# Nanobody substitutions at a basic surface of the ribonuclease P protein

The ribonuclease P protein component from Hyphomicrobiales presents a surface where arginines and lysines are interspersed with small hydrophobic patches. A binder has to cover those patches while accommodating long, flexible, positively charged side chains that are costly to remove from water.

Target sequence: MRRLKKRAQFLRAARGTRVARRGFVLQAVAVADPAPGVGYTVTKKVGNAPQRNRIKRRLREAVRACAGGFSGNHDYVLIGRRESLEQPFEALTGDLAKALGRIHGQPGGQGKQPARQRQAALRRSGDDV

Starting nanobody (VHH): QLQLQESGPGLVKPSETLSLTCTVSGGSIDLDFYIWGWIRQPPGKGLEWIGHIGFLGVTNYNPSLENRVTISVDTSKNQFSLKLSSVTAADTAVYYCARVEGYYAGGPDVDIDYRGQGTLVTVSS

Backbone model:
Amino acid sequence: MRRLKKRAQFLRAARGTRVARRGFVLQAVAVADPAPGVGYTVTKKVGNAPQRNRIKRRLREAVRACAGGFSGNHDYVLIGRRESLEQPFEALTGDLAKALGRIHGQPGGQGKQPARQRQAALRRSGDDV
Amino acid sequence: QLQLQESGPGLVKPSETLSLTCTVSGGSIDLDFYIWGWIRQPPGKGLEWIGHIGFLGVTNYNPSLENRVTISVDTSKNQFSLKLSSVTAADTAVYYCARVEGYYAGGPDVDIDYRGQGTLVTVSS
Repeated sequence: MRRLKKRAQFLRAARGTRVARRGFVLQAVAVADPAPGVGYTVTKKVGNAPQRNRIKRRLREAVRACAGGFSGNHDYVLIGRRESLEQPFEALTGDLAKALGRIHGQPGGQGKQPARQRQAALRRSGDDV
Repeated sequence: QLQLQESGPGLVKPSETLSLTCTVSGGSIDLDFYIWGWIRQPPGKGLEWIGHIGFLGVTNYNPSLENRVTISVDTSKNQFSLKLSSVTAADTAVYYCARVEGYYAGGPDVDIDYRGQGTLVTVSS
């Protein structure tokens, strides 16, 4: 997998799909590159530098464990939350696998099973807004 | 517990700018882990997503409105705002501010977890 390093890649992913979990927020956006790309960020409010580095390390390991769930032609960004610092690793990987399934079961080739009929903004199917 | 409250003028003249503020209490505006946005419901119609602001200050706007919409945050006041310029009678609606958990680009839904009570804005001479 490619590692995302440029601010523009993070900004583009922030416009994409996002799914929140206990230990992270996962963002995804379609891109032209056939290889999947993954970036990591942990903001200063989450913890001190050793804590933030541990969160990033744990997220990288969870990504490796879930590598098969990452699709080509996508960039992903994981925004680390404090809870991933101490969350059991199996829970972290389980949440990541479920988040990836939600992204790839929802937008592109699915559409048959909206996770919920939420009272929300009007339907923004992928081609009309 | 988190609460959102819309405020602003209930009457706006055509061609002027609609300006609303959402005051958040019971929690902070956190752009890193949540997105914060505006929706509206015109009389007799369904809900329409206006836009939101989130991670890195990135905004996403409804394409049909994007040339007239600005959403911004004032973290010192724990508020975020909507400005919609050049209004017409078609912009008459109940406006809601919201915290949004999930957003599916190219998909059908926005997952709202908290919403304000709504405020009616009428565009009229």

All structures and outcomes here are predictions from a structural model, plausible but untested by experiment. Numbering runs sequentially along each chain and follows no antibody scheme.

In the starting model, the binder's CDR1 loop lies against target R18, K45 and I79, CDR2 meets the target helix carrying F10 to R15, and CDR3 follows target G16 to V19 and reaches R102. Each design is compared with the parent sequence, meaning the best one so far.

## Design 1: V100D and V110L

With V100D and V110L together in CDR3, predicted binding is essentially unchanged. Binder V100 only grazes target R18, whereas D100 forms a salt bridge with target K112. Neither residue at binder position 110 makes a lasting contact. The pose shifts, bringing binder E101 against target A20 but breaking the salt bridge from binder D111 to target R102, so gains and losses may cancel. Neither substitution is kept.

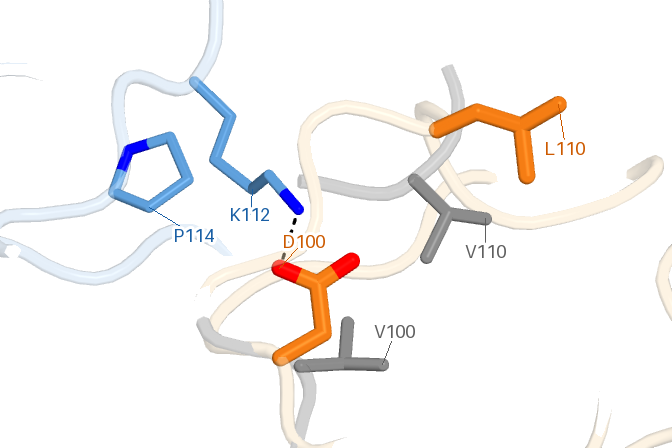
V100D and V110L near target K112 and P114, with the old binder laid onto the new pose, old side chains gray, new ones orange and target residues blue. Each close-up shows one of several predicted models, with close polar atoms joined by dashes; the text goes by what most predictions agree on, which may be fewer bonds.

## Design 2: D30A

D30A, in CDR1, is predicted to impair binding severely. The parent's aspartate forms a salt bridge with target K45. Alanine has no charge to offer the lysine, and the model cannot place this variant reliably.

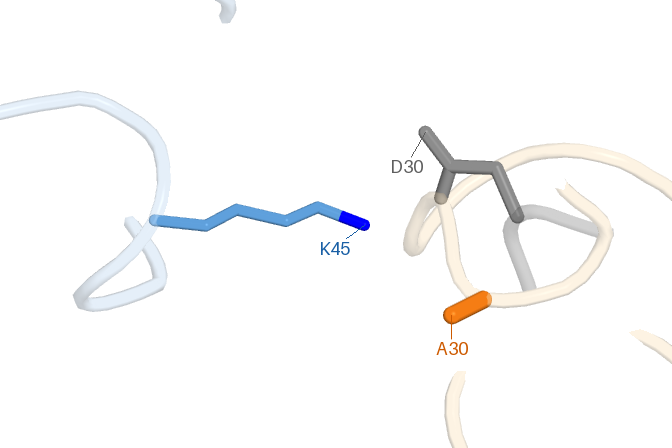
D30A beside target K45, with the variant laid onto the parent's pose.

## Design 3: D30Y

The D30Y variant is predicted to bind far worse. Tyrosine supplies bulk and a hydroxyl but cannot reproduce the ion pair with target K45, and no dependable pose emerges. Since small and large neutral residues both fare badly, charge is probably what matters.

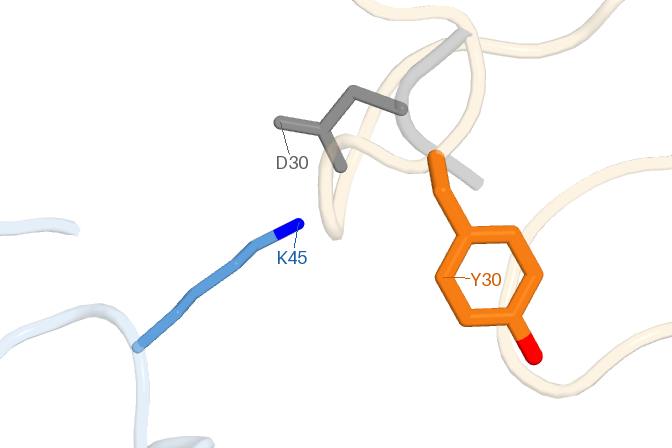
D30Y and target K45, with the variant superposed on the parent's pose.

## Design 4: I35W and N60Y

Combining I35W in CDR1 with N60Y in CDR2 makes the modelled interface deteriorate sharply. In the parent, binder I35 rests against target R18 and binder N60 against target R15. Aromatic rings can stack on arginine, but these may be too bulky for the space. The variant's placement is uncertain, and neither substitution can be blamed alone.

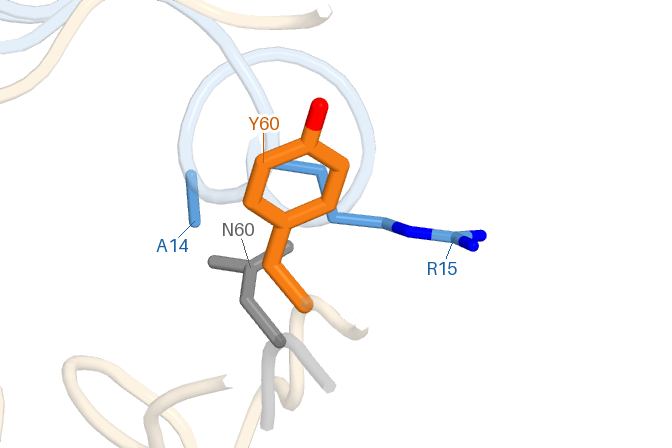
N60Y with target A14 and R15.

## Design 5: V58Q

Predicted binding is much worse with V58Q in CDR2. Valine sits against A14 and R15 of the target helix. Glutamine is longer and polar, which may suit such a close contact poorly, and the model finds no convincing pose.

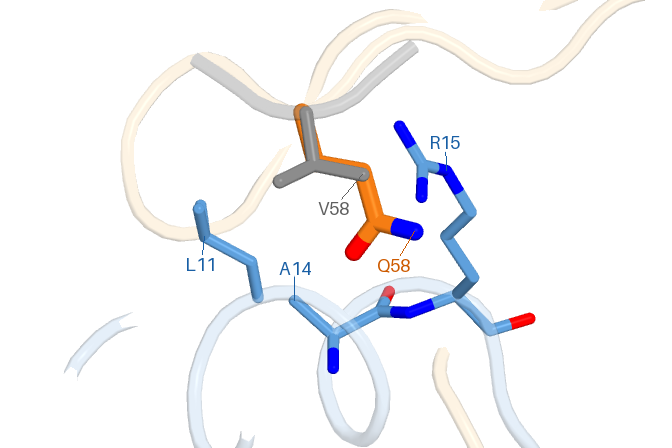
V58Q near target L11, A14 and R15, with the variant laid onto the parent's pose.

## Design 6: I35L

The modelled interface improves with I35L in CDR1. Both isomers lie against target R18, but the pose shifts and binder E101 gains a contact with target A20. Leucine branches farther from the backbone, which may fit the arginine's aliphatic stem better. This design becomes the parent sequence.

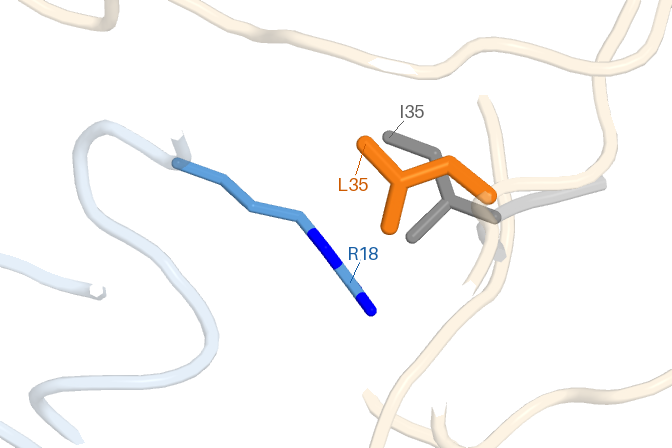
I35L beside target R18.

## Design 7: F55W

F55W, in CDR2, is predicted to bind worse. Phenylalanine covers target A14, T41 and I79, and tryptophan additionally reaches F10, Q27 and V77. However, the binder moves, separating its E101 from target A20 and its A105 from target G16. The larger ring may gain local contact at the expense of CDR3's fit.

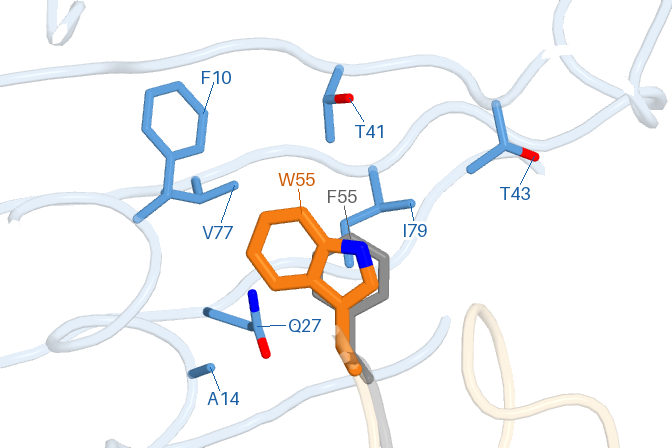
F55W among target F10, A14, Q27, T41, V77 and I79.

## Design 8: Y34L

The CDR1 substitution Y34L is predicted to impair binding greatly. Tyrosine only brushes target R18 and R81, and leucine retains just the faint R18 contact. The pose shifts and binder E101 leaves target A20, but these small differences do not explain so large an effect.

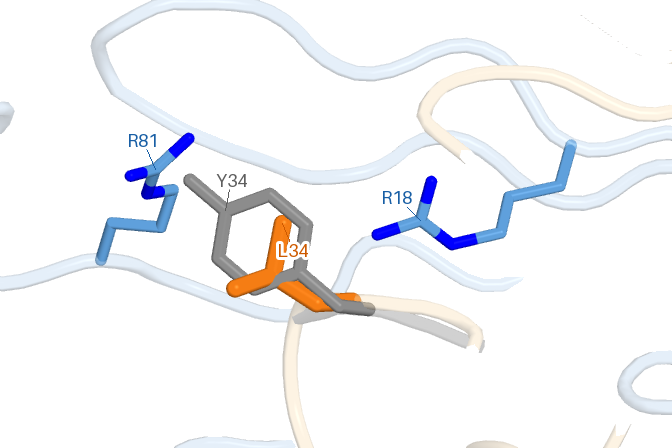
Y34L with target R18 and R81.

## Design 9: D30Q

With D30Q, the modelled interface deteriorates badly. The salt bridge to target K45 disappears, and glutamine finds no stable partner. In the shifted pose, binder D32 also loses its packing against that lysine, and binder E101 leaves target A20. Even a polar amide cannot stand in for aspartate, strengthening the case for negative charge.

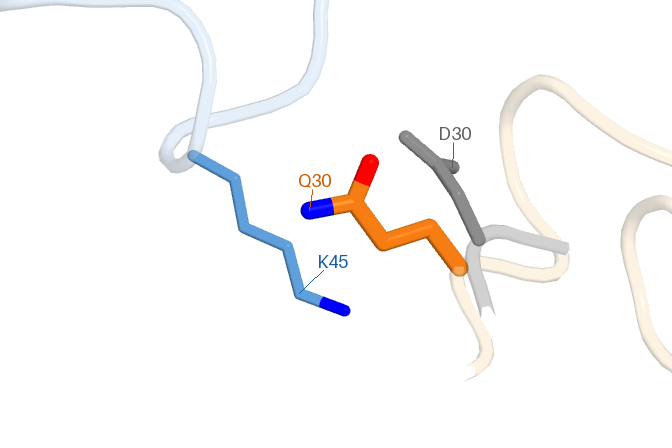
D30Q beside target K45.

## Design 10: V58M and Y103Q

The pair V58M in CDR2 and Y103Q in CDR3 is predicted to bind far worse. The parent's V58 touches target A14 and R15, while its Y103 lies on target G16 and shares a backbone-to-backbone hydrogen bond with target R18. Glutamine could in principle keep that bond, but the variant has no trustworthy pose, and the two effects cannot be separated.

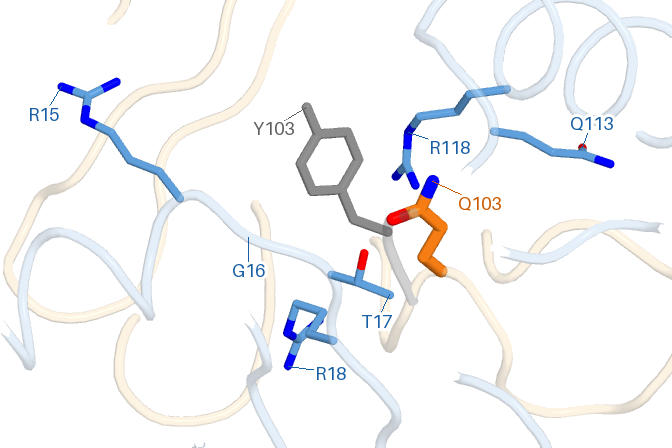
Y103Q with target R15, G16, T17, R18, Q113 and R118.

## Design 11: V58L

V58L causes a large deterioration in the modelled interface. Leucine keeps the contact with target R15 but trades A14 for L11. As the binder shifts, its F55, L56 and E101 lose target T41, F10 and A20 respectively, although its I112 gains target L122. Hydrophobicity alone seems insufficient: compact valine probably lets its CDR2 neighbours settle against the target.

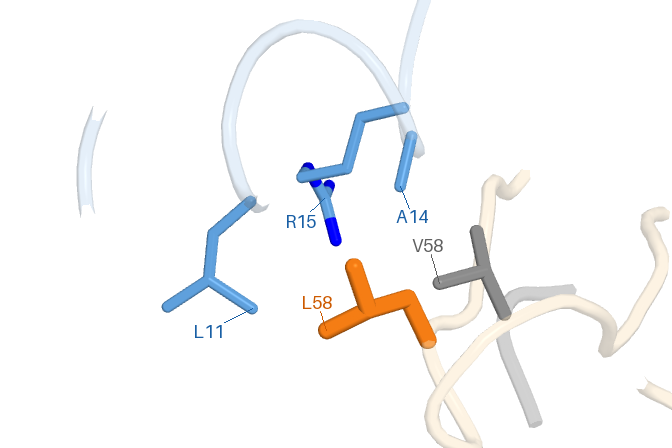
V58L with target L11, A14 and R15.

## Design 12: L35N

Predicted binding falls steeply with L35N. Leucine offers target R18 a nonpolar surface, whereas asparagine is similarly shaped but polar, and may be costly to bury there. The model cannot settle on a pose.

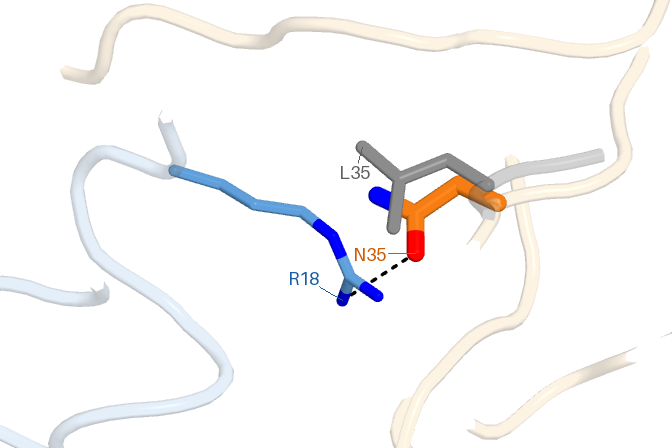
L35N beside target R18.

## Design 13: F33I

F33I, in CDR1, is predicted to bind much worse. Phenylalanine spans target V25, K45, V46, I79, G80 and R81. Isoleucine keeps the backbone hydrogen bond to target R18, but of that patch it reaches only V25 and R81, and the shifted binder's E101 loses target A20. The broad ring appears to fill a space that the smaller side chain cannot.

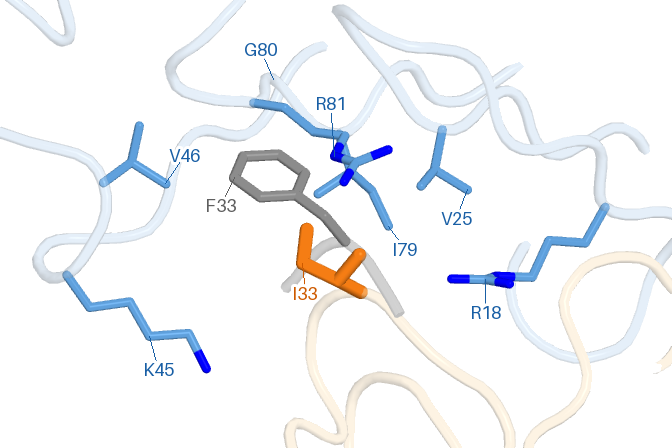
F33I among target R18, V25, K45, V46, I79, G80 and R81.

## Design 14: Y104T and P108W

Together, Y104T and P108W in CDR3 are predicted to improve binding. Binder Y104 contacts target T17, V19 and R102 and hydrogen-bonds to R102, while threonine merely skims T17. Binder P108 hardly reaches target R123, whereas tryptophan lies against target P114 and A115 and makes a backbone hydrogen bond with R118.

The new hold on this target helix may outweigh the lost tyrosine contacts, although neither substitution is tested alone. The pose shifts and binder E101 leaves target A20 here too, so that contact appears dispensable. Both substitutions join L35 in the parent sequence.

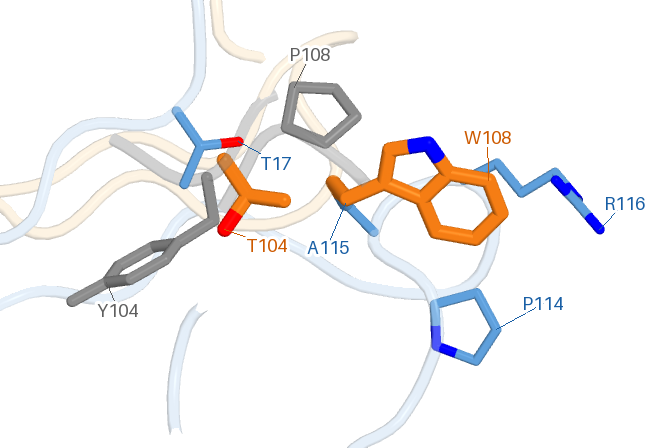
Y104T and P108W with target T17, P114, A115 and R116, the old binder laid onto the new pose.

## Design 15: L35E

The modelled interface deteriorates severely with L35E. Glutamate still touches target R18 but forms no salt bridge with it. In the altered pose, binder N60 loses target R15, and binder Y103 moves from target G16 to R18 while hydrogen-bonding to the backbone of target A14. As with asparagine, the likely problem is a polar group where nonpolar packing is preferred, even beside an arginine.

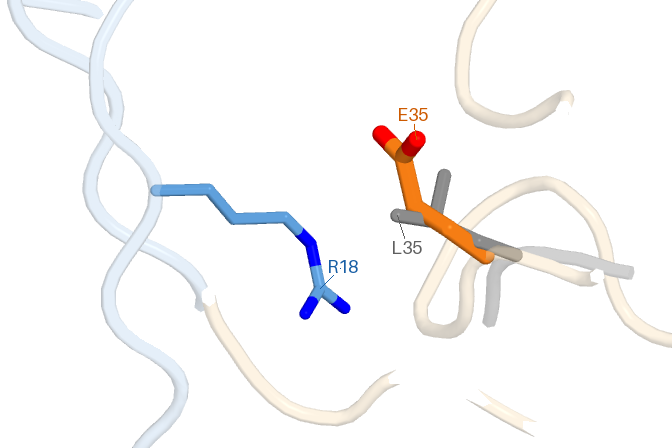
L35E beside target R18.

## Design 16: Y34T

Y34T is predicted to impair binding. In the current parent, Y34 hydrogen-bonds to target R81, whereas threonine makes only glancing contact with target R18. The binder shifts and its F33 loses target K45. New contacts from binder I39 to target L122, and from binder G106 and W108 to target R124, do not compensate. Taken with Y34L, this suggests that tyrosine helps position CDR1.

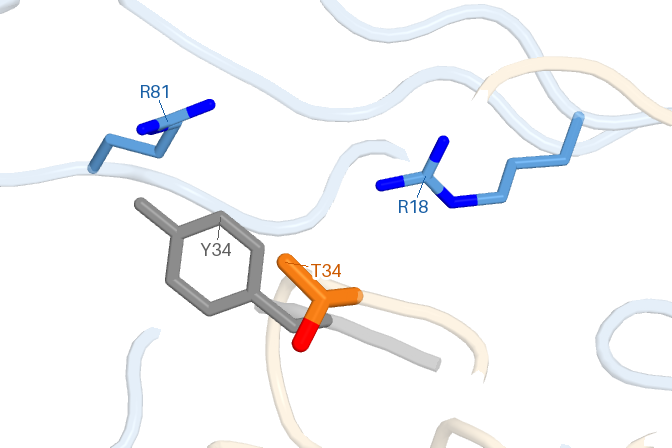
Y34T with target R18 and R81.

## Design 17: D109K

The D109K variant, a charge reversal in CDR3, is predicted to bind better. Aspartate lies against target R118 without forming a salt bridge, and in the shifted pose lysine lies against target G111 instead. No ion pair is sacrificed, but the contacts do not explain why a positive charge helps on so basic a surface. The substitution is carried forward.

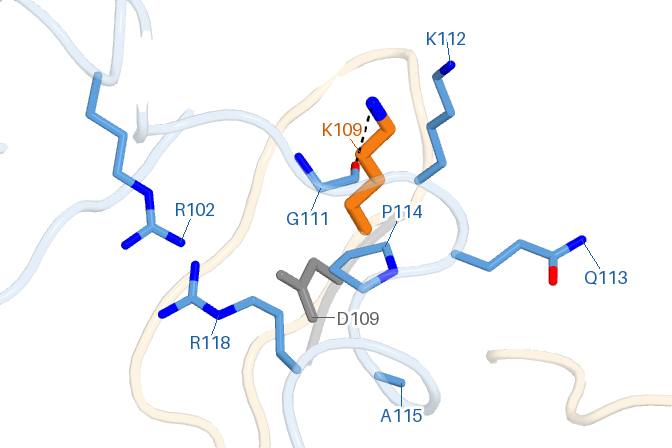
D109K with target R102, G111, K112, Q113, P114, A115 and R118.

## The resulting sequence

Design 17 ranks best overall. It carries I35L, Y104T, P108W and D109K, and is predicted to bind far better than the starting nanobody.

Final sequence: QLQLQESGPGLVKPSETLSLTCTVSGGSIDLDFYLWGWIRQPPGKGLEWIGHIGFLGVTNYNPSLENRVTISVDTSKNQFSLKLSSVTAADTAVYYCARVEGYTAGGWKVDIDYRGQGTLVTVSS

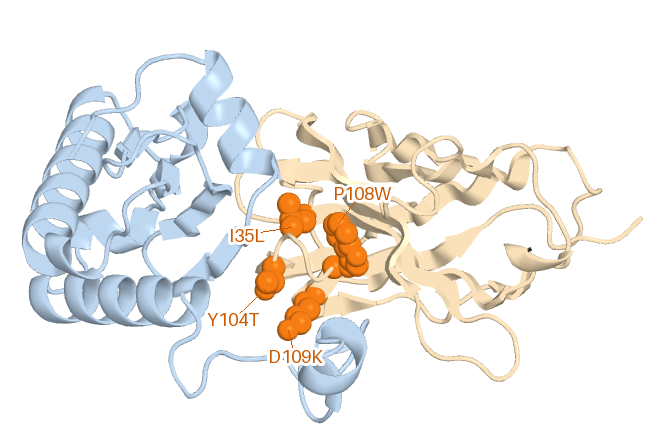
The whole final complex, with the target pale blue, the binder pale orange and side chains that differ from the start as orange spheres.

## What this target wants from a binder

In CDR1, the predictions favor aspartate at position 30, which joins binder D32 in pairing with target K45. They also favor phenylalanine at 33 over the patch around target V46 and I79, tyrosine at 34 despite its sparse contacts, and leucine at 35 against target R18. In CDR2, they prefer phenylalanine at 55 and compact valine at 58, while the unvaried L56 covers target F10 and L11.

The modelled CDR3 holds target T17 and R18 through backbone hydrogen bonds, and its D111 forms salt bridges with target R102 and R118. The favored loop has T104 and W108 as a pair, plus K109, although neither member of the pair is a main contact in the final model.

The predictions argue against neutral residues at binder position 30, smaller nonaromatic ones at 33 or 34, polar ones at 35, and extra bulk at 55 or 58. Although the target is basic, acidic side chains are favored only at particular positions, and elsewhere nonpolar fit appears to matter more than opposite charge.